A tyrosine on a loop of the target, a bacterial YdhG-like domain-containing protein, stands beside a patch of strands bearing more tyrosines, a methionine and an arginine. A helical minibinder of 65 residues is modelled against this site. All structures and binding outcomes here come from computation, not from experiment.

Target sequence: MSQPINTVEEYMAQLPGDRKEDLARLRELIHQVAPNAKEIIKYKMPYYEQNGPLCAFASQKNYISLYILNTPVLQKNADLLGKLNIGKGCIRFKSIDRLPLDAIKKILKESVDANLAHYNDHC

Starting binder: NNMSLSERIRYFKQLAQSIIGDEEGAAKRDIRSAIKMAKELIKEAADKDKGVLYMLLDPLQGMLQ

Backbone model:
Amino acid sequence: MSQPINTVEEYMAQLPGDRKEDLARLRELIHQVAPNAKEIIKYKMPYYEQNGPLCAFASQKNYISLYILNTPVLQKNADLLGKLNIGKGCIRFKSIDRLPLDAIKKILKESVDANLAHYNDHC
Amino acid sequence: NNMSLSERIRYFKQLAQSIIGDEEGAAKRDIRSAIKMAKELIKEAADKDKGVLYMLLDPLQGMLQ
Repeated sequence: MSQPINTVEEYMAQLPGDRKEDLARLRELIHQVAPNAKEIIKYKMPYYEQNGPLCAFASQKNYISLYILNTPVLQKNADLLGKLNIGKGCIRFKSIDRLPLDAIKKILKESVDANLAHYNDHC
Repeated sequence: NNMSLSERIRYFKQLAQSIIGDEEGAAKRDIRSAIKMAKELIKEAADKDKGVLYMLLDPLQGMLQ
């Protein structure tokens, strides 16, 4: 029997201890870079919006996915992520200790800036 | 079927959420069909919609191993 998950706190409570610790650190990193982002559950995962879709993350069976919704920003910076498993819109990793945190912060900051630029272009 | 692109994207989002939430029960044929739909939509979608489409494609592909 599973409980419905409506908040990021509820999502985190369902995780094994090592995943909970890693995703708590990722959540804090996102908050540091994007303190004004709206944090919700959408598509059954923690999902962030700031002037449009920003990022999301999920605990998968064998890895963590960090989704960058502005895929051009991710692709432009993919070389900064070294040997990580990178898809068109996702960064896959087994432990947050393996993430190049400065690169992740840069990608998130550029995603925030790109969202703001697109928002301001609406007339 | 004469669904607009926006209607097809909305339908895909609902379908993908249903499949991803039913990991043990989803038939592999339905997973493969959703993957094909995602890839077709990615080719047609505006840039603002592609991020969510790629995000939902990831777990669908993972369900097939």

The binder's third helix lies across the site, with Met55 among the target's Tyr43, Met45, Tyr47, Tyr67 and Leu69, and Asp58 paired with the target's Arg92. Its first helix also reaches Tyr43. Each trial makes substitutions in the parent, the best binder so far.

Is V52M/M55L/D58H predicted to retain, exceed or fall short of the parent's binding? It falls far short. In the parent, Val52 touches the target's Tyr43 and Leu69, Met55 sits in its cluster, and Asp58 adds hydrogen bonds with the target's Ser65 and Tyr67 to its salt bridge. The variant cannot be placed reliably, so its contacts are unknown and no single substitution can be blamed.

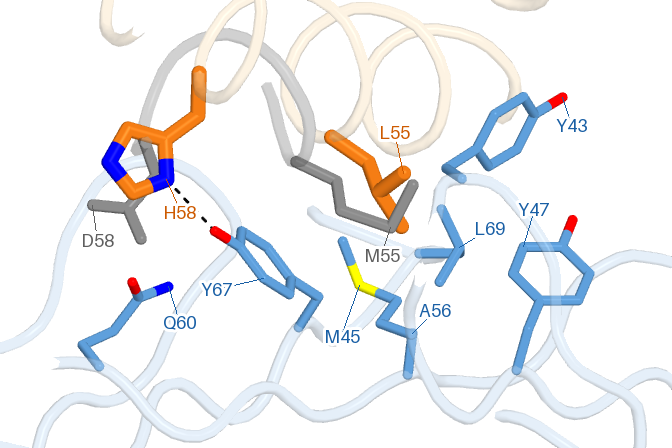
M55L and D58H near the target's Tyr43, Met45, Tyr47 and Tyr67, with old side chains gray, new ones orange and target residues blue. Throughout, dashed lines are the polar contacts of just the one model drawn; the text follows the consensus of the predictions, so the two can differ.

Does Y54E/L56W/D58L compromise predicted binding? Yes, severely. The parent's Tyr54 rests against the target's Lys88 and its Leu56 against Tyr43, but the variant finds no dependable position. Leucine cannot make the polar bonds of Asp58, a plausible cause, though either other substitution may contribute.

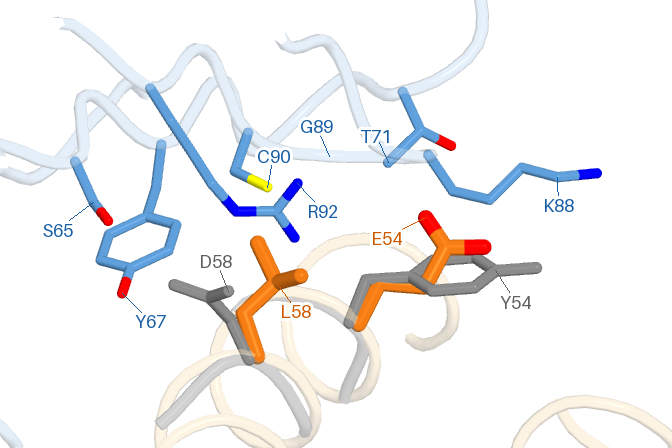
D58L and Y54E, laid onto the parent's pose, near the target's Ser65, Tyr67, Lys88 and Arg92.

Before ordering D58S, should you expect better or worse binding than the parent's? Much worse. Serine hydrogen bonds to the target's Arg92, but the salt bridge and the links to Ser65 and Tyr67 disappear, and the binder's Val52 leaves Leu69. This lone substitution suggests that a short, neutral hydroxyl cannot replace a carboxylate opposite the arginine.

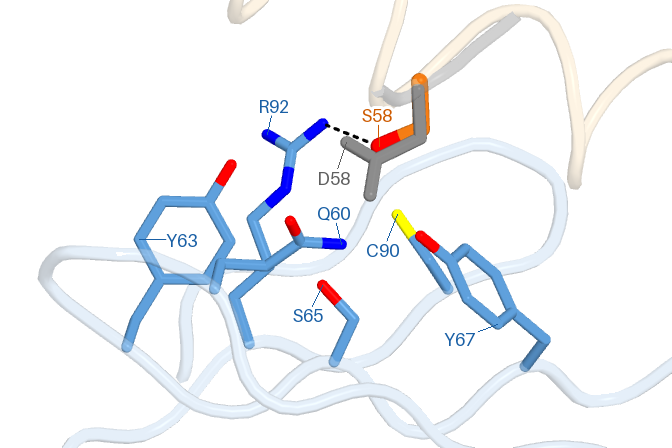
D58S with the target's Ser65, Tyr67 and Arg92.

Does G62I match, exceed or trail the parent in predicted binding? It exceeds it. Glycine in this third-helix position makes no lasting contact, whereas isoleucine reaches the target's loop residues Gln60 and Tyr63. In the first helix, Ile20 gains a backbone hydrogen bond to the target's Lys44, while Lys13 eases away from Tyr43. The added nonpolar surface probably helps, as may replacing a flexible glycine within a helix. G62I joins the parent.

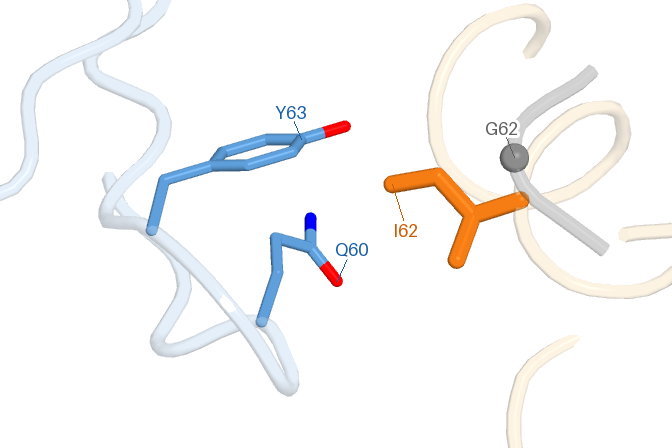
G62I with the target's Gln60 and Tyr63.

Is K13E expected to harm binding? Yes, greatly. The binder's Lys13 only grazes the target's Tyr43, while glutamate lies against it and forms a hydrogen bond. The backbone bond from the binder's Ile20 to Lys44 is lost. These contacts hardly explain so large a drop, and they show that a new hydrogen bond guarantees nothing.

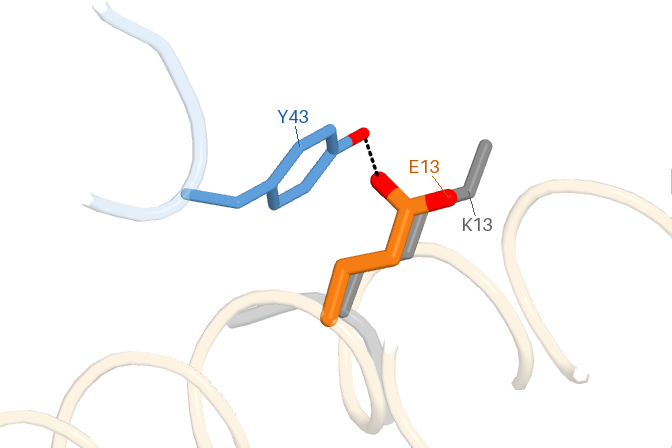
K13E beside the target's Tyr43.

Would K48M/M55F/L56D be a better or worse order than the parent? Worse, with a steep drop in predicted binding. Met48 finds the target's His118, Phe55 adds Lys42 and Ala56 to the methionine's partners, and Asp56 hydrogen bonds to Tyr43. The binder's Ile20 also meets Tyr43, but Val52 loses that residue, Asp58 loses Ser65 and Ile62 loses Tyr63. A bulky ring at 55 or a partly buried charge at 56 could be unsettling the helix.

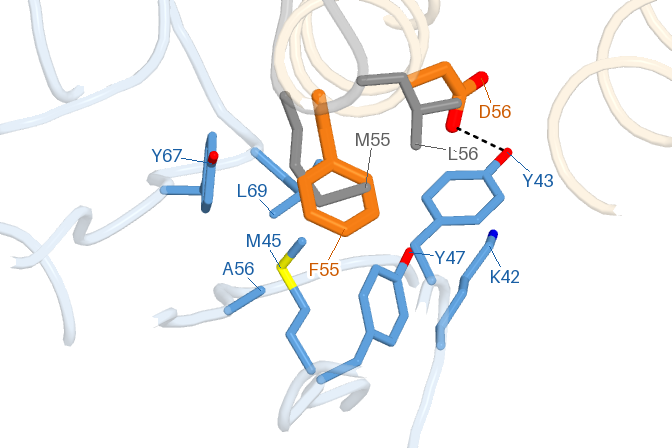
M55F and L56D among the target's Lys42, Tyr43, Met45, Tyr47 and Tyr67.

How does the modelled binding of P59W compare with the parent's? It exceeds it. Proline only brushes the target's Tyr67, whereas tryptophan covers Met45, Ala58, Gln60 and Tyr67. The binder's Ile20 trades its backbone bond for packing against Tyr43 and Lys44, and Asp47 reaches Pro72, while Asp58 releases Ser65 and Ile62 releases Tyr63. The gain may come from the large ring, or from removing proline, which lacks the backbone hydrogen a regular helix needs. P59W is carried forward.

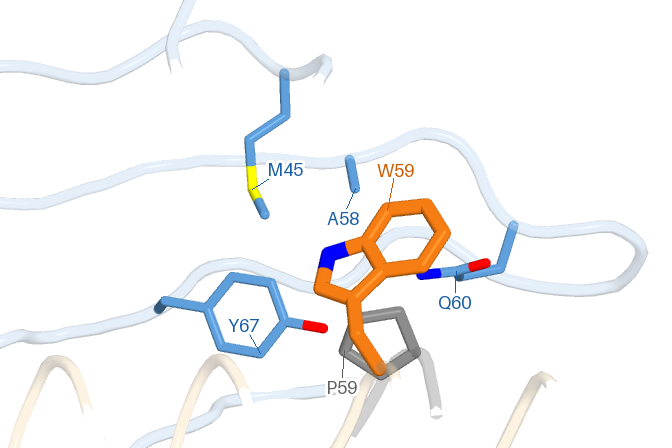
P59W with the target's Met45, Ala58, Gln60 and Tyr67.

Does G21A weaken predicted binding? No, it is essentially intact. Glycine and alanine at this first-helix position both just skim the target's Lys44, and the binder's Trp59 loses contact with Tyr67 at no evident cost. A methyl group seems tolerated, but the parent keeps its glycine.

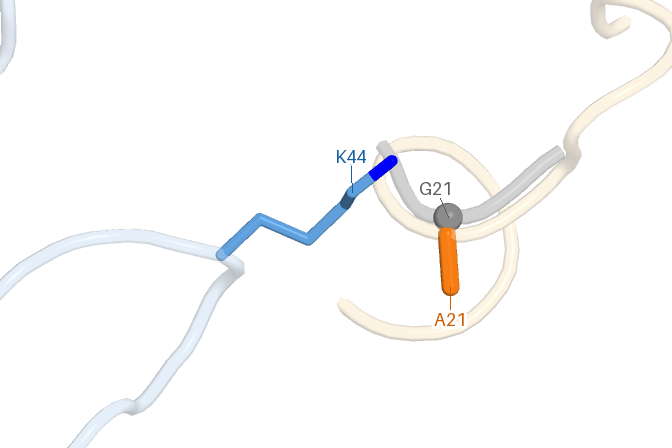
G21A near the target's Lys44.

If you order S6K, should you expect tighter or looser binding? Neither; it is about the same. Serine and lysine alike make no sustained target contact from this spot early in the first helix, which probably explains why the added charge matters so little. The parent stays unchanged.

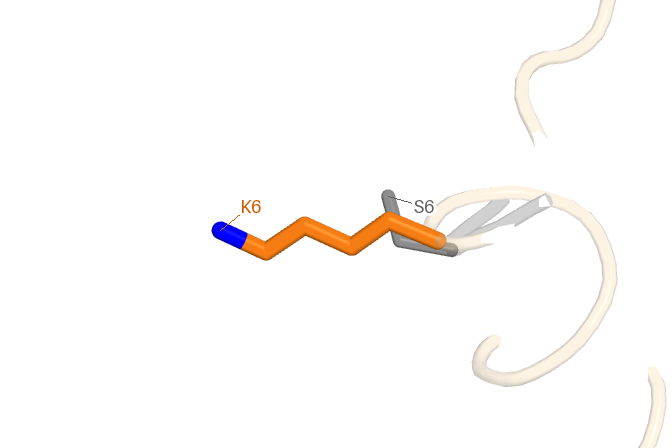
S6K, with no target residue close enough to be drawn.

Does N1S/Q17A/W59V hold, raise or lower predicted binding? It raises it. The binder's first residue stays clear of the target, and Ala17 still touches Tyr43 as glutamine did. Val59 gives up the tryptophan's broad coverage and only grazes the target's Met45 and Tyr67. The contacts do not explain the gain, and no one substitution can take the credit, but a large ring at 59 is evidently not required. All three enter the parent.

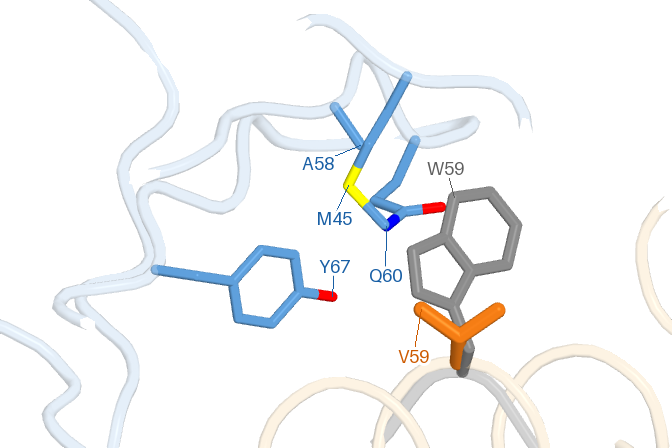
W59V with the target's Met45, Ala58, Gln60 and Tyr67.

Does E23Y/M55F/L56V compromise modelled binding? Yes, it does. The binder's loop residue Glu23 forms a salt bridge with the target's Lys44, which tyrosine can only lean against. Phe55 adds the target's Ala56 to its neighbours, Val56 stays on Tyr43, and the binder's Asp47 leaves Pro72. The missing charge pair or crowding by phenylalanine could be responsible.

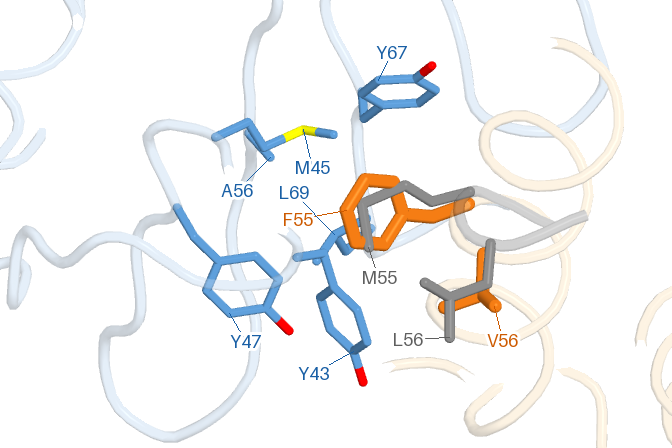
M55F and L56V among the target's Tyr43, Met45, Tyr47, Ala56 and Tyr67.

Suppose you are weighing an order for G21Q/L56K/I62H: is it predicted to bind better or worse? Far worse. Gln21 remains at the fringe of the target's Lys44, and Lys56 hydrogen bonds to Tyr43. His62 keeps Gln60 and adds a hydrogen bond to Tyr63, while the binder's Tyr54 gains Thr71. The extra contacts do not account for the loss. Swapping nonpolar side chains at 56 and 62 for polar ones may cost more in shed water than the new bonds repay.

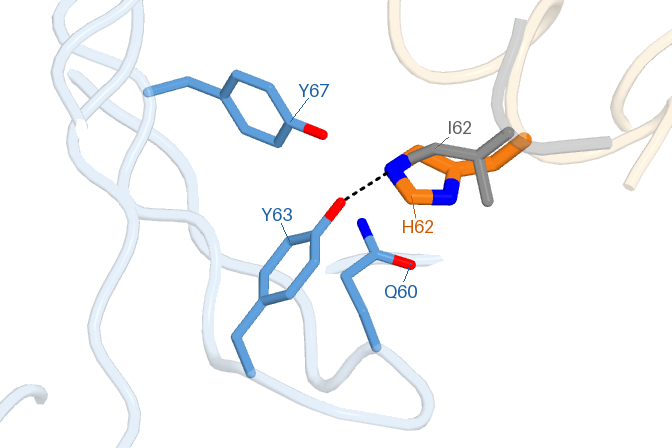
I62H with the target's Gln60, Tyr63 and Tyr67.

Is L56I expected to retain, surpass or fall below the parent's binding? It roughly retains it. Isoleucine sits against the target's Tyr43 as leucine does, and the binder's Val52 and Tyr54 pick up Tyr43 and Thr71 respectively. A nonpolar side chain of the same size appears to serve equally well, and the parent keeps Leu56.

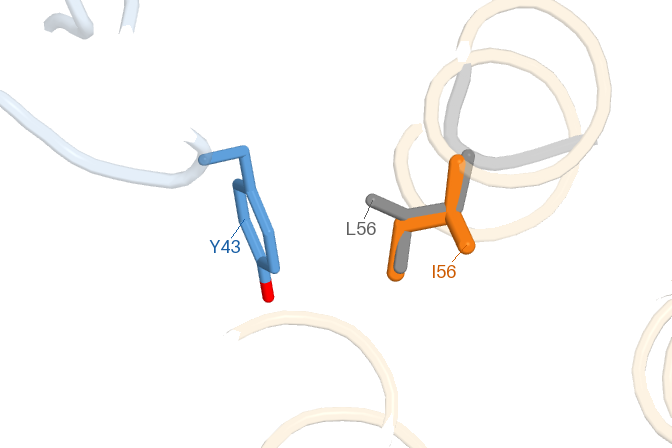
L56I beside the target's Tyr43.

Does G21S/K36R/V59P damage predicted binding? Yes, badly. Ser21, like glycine, scarcely meets the target's Lys44, and position 36 in the second helix stays out of contact. Pro59 skims Tyr67 but loses the valine's light touch on Met45, and the binder's Ile20 slips off Tyr43. Proline distorting the third helix is the likeliest cause, consistent with the gain from P59W, though this trial does not isolate it.

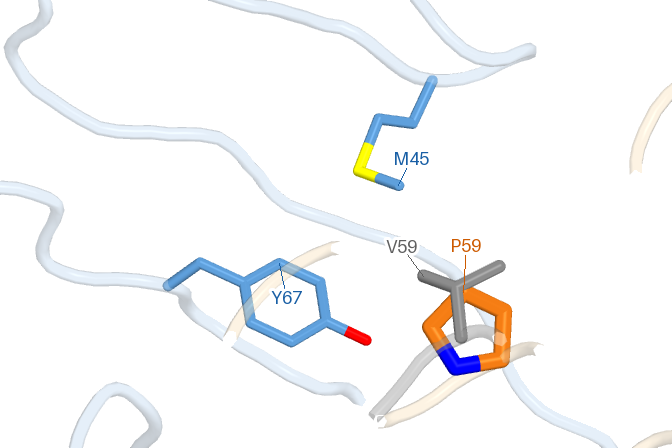
V59P near the target's Met45 and Tyr67.

As a candidate to order, is D47E expected to bind better or worse than the parent? Neither, to any real extent. The longer glutamate keeps the aspartate's contact with the target's Pro72 and adds a hydrogen bond to Thr71. At the rim of the interface, water probably competes for such a bond. Asp47 remains in the parent.

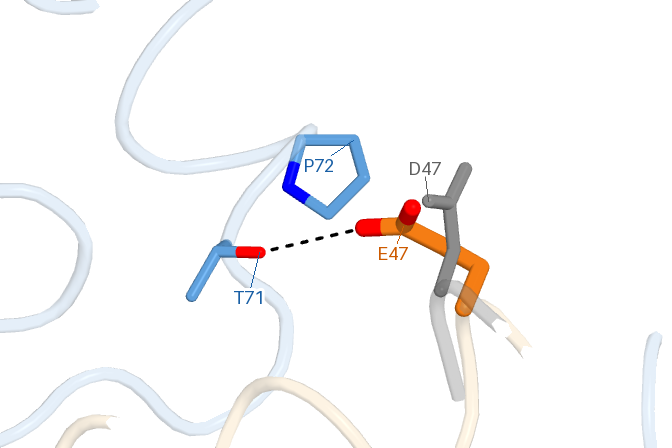
D47E with the target's Thr71 and Pro72.

Does M55D equal, exceed or fall short of the parent's computed binding? It falls far short. Methionine nestles among the target's Tyr43, Met45, Tyr47, Tyr67 and Leu69, whereas the aspartate variant yields no trustworthy placement. A short, charged side chain probably leaves this nonpolar pocket unfilled and is costly to bury there.

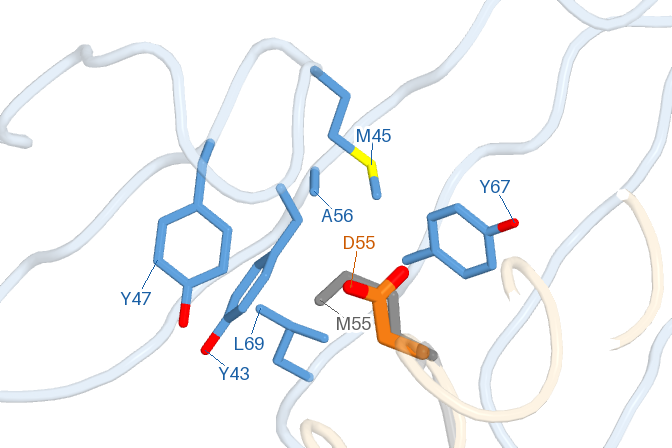
M55D, laid onto the parent's pose, among the target's Tyr43, Met45, Tyr47, Tyr67 and Leu69.

The best design overall carries N1S/Q17A/P59V/G62I relative to the start. It is predicted to bind far better, and its interface is modelled with confidence.

Final binder: SNMSLSERIRYFKQLAASIIGDEEGAAKRDIRSAIKMAKELIKEAADKDKGVLYMLLDVLQIMLQ

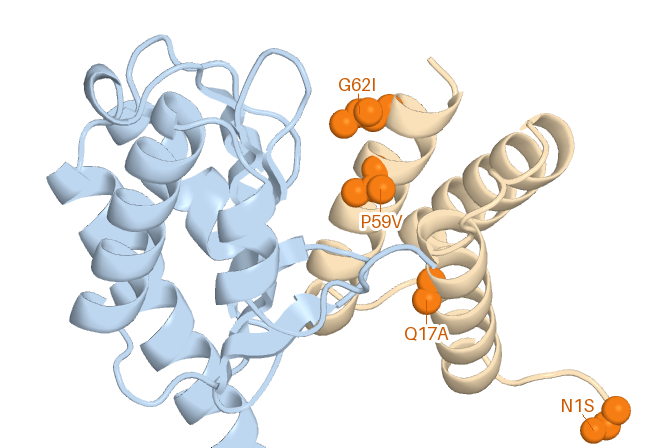
The whole final complex, with the target pale blue, the binder pale orange and side chains that differ from the start as orange spheres.

The predictions favor a third helix anchored by Met55 in the target's aromatic and nonpolar pocket, and by Asp58, which pairs with Arg92 and hydrogen bonds to Tyr67. Every variant that replaces either is predicted to bind worse, although only aspartate at 55 and serine at 58 are tested alone.

Around these anchors, the models favor nonpolar side chains on the binder: leucine or isoleucine at 56 against the target's Tyr43, valine or tryptophan at 59, and isoleucine at 62 against Gln60. The binder's Ala17 and Ile20 also meet Tyr43, and its Glu23 supplies a negative charge for Lys44 that seems worth keeping. The conservative substitutions at 21 and 47, and lysine at 6, make little difference. The predictions argue against proline at 59, glutamate at 13 and, less certainly, charge at 56, and against giving up nonpolar packing merely to add a hydrogen bond.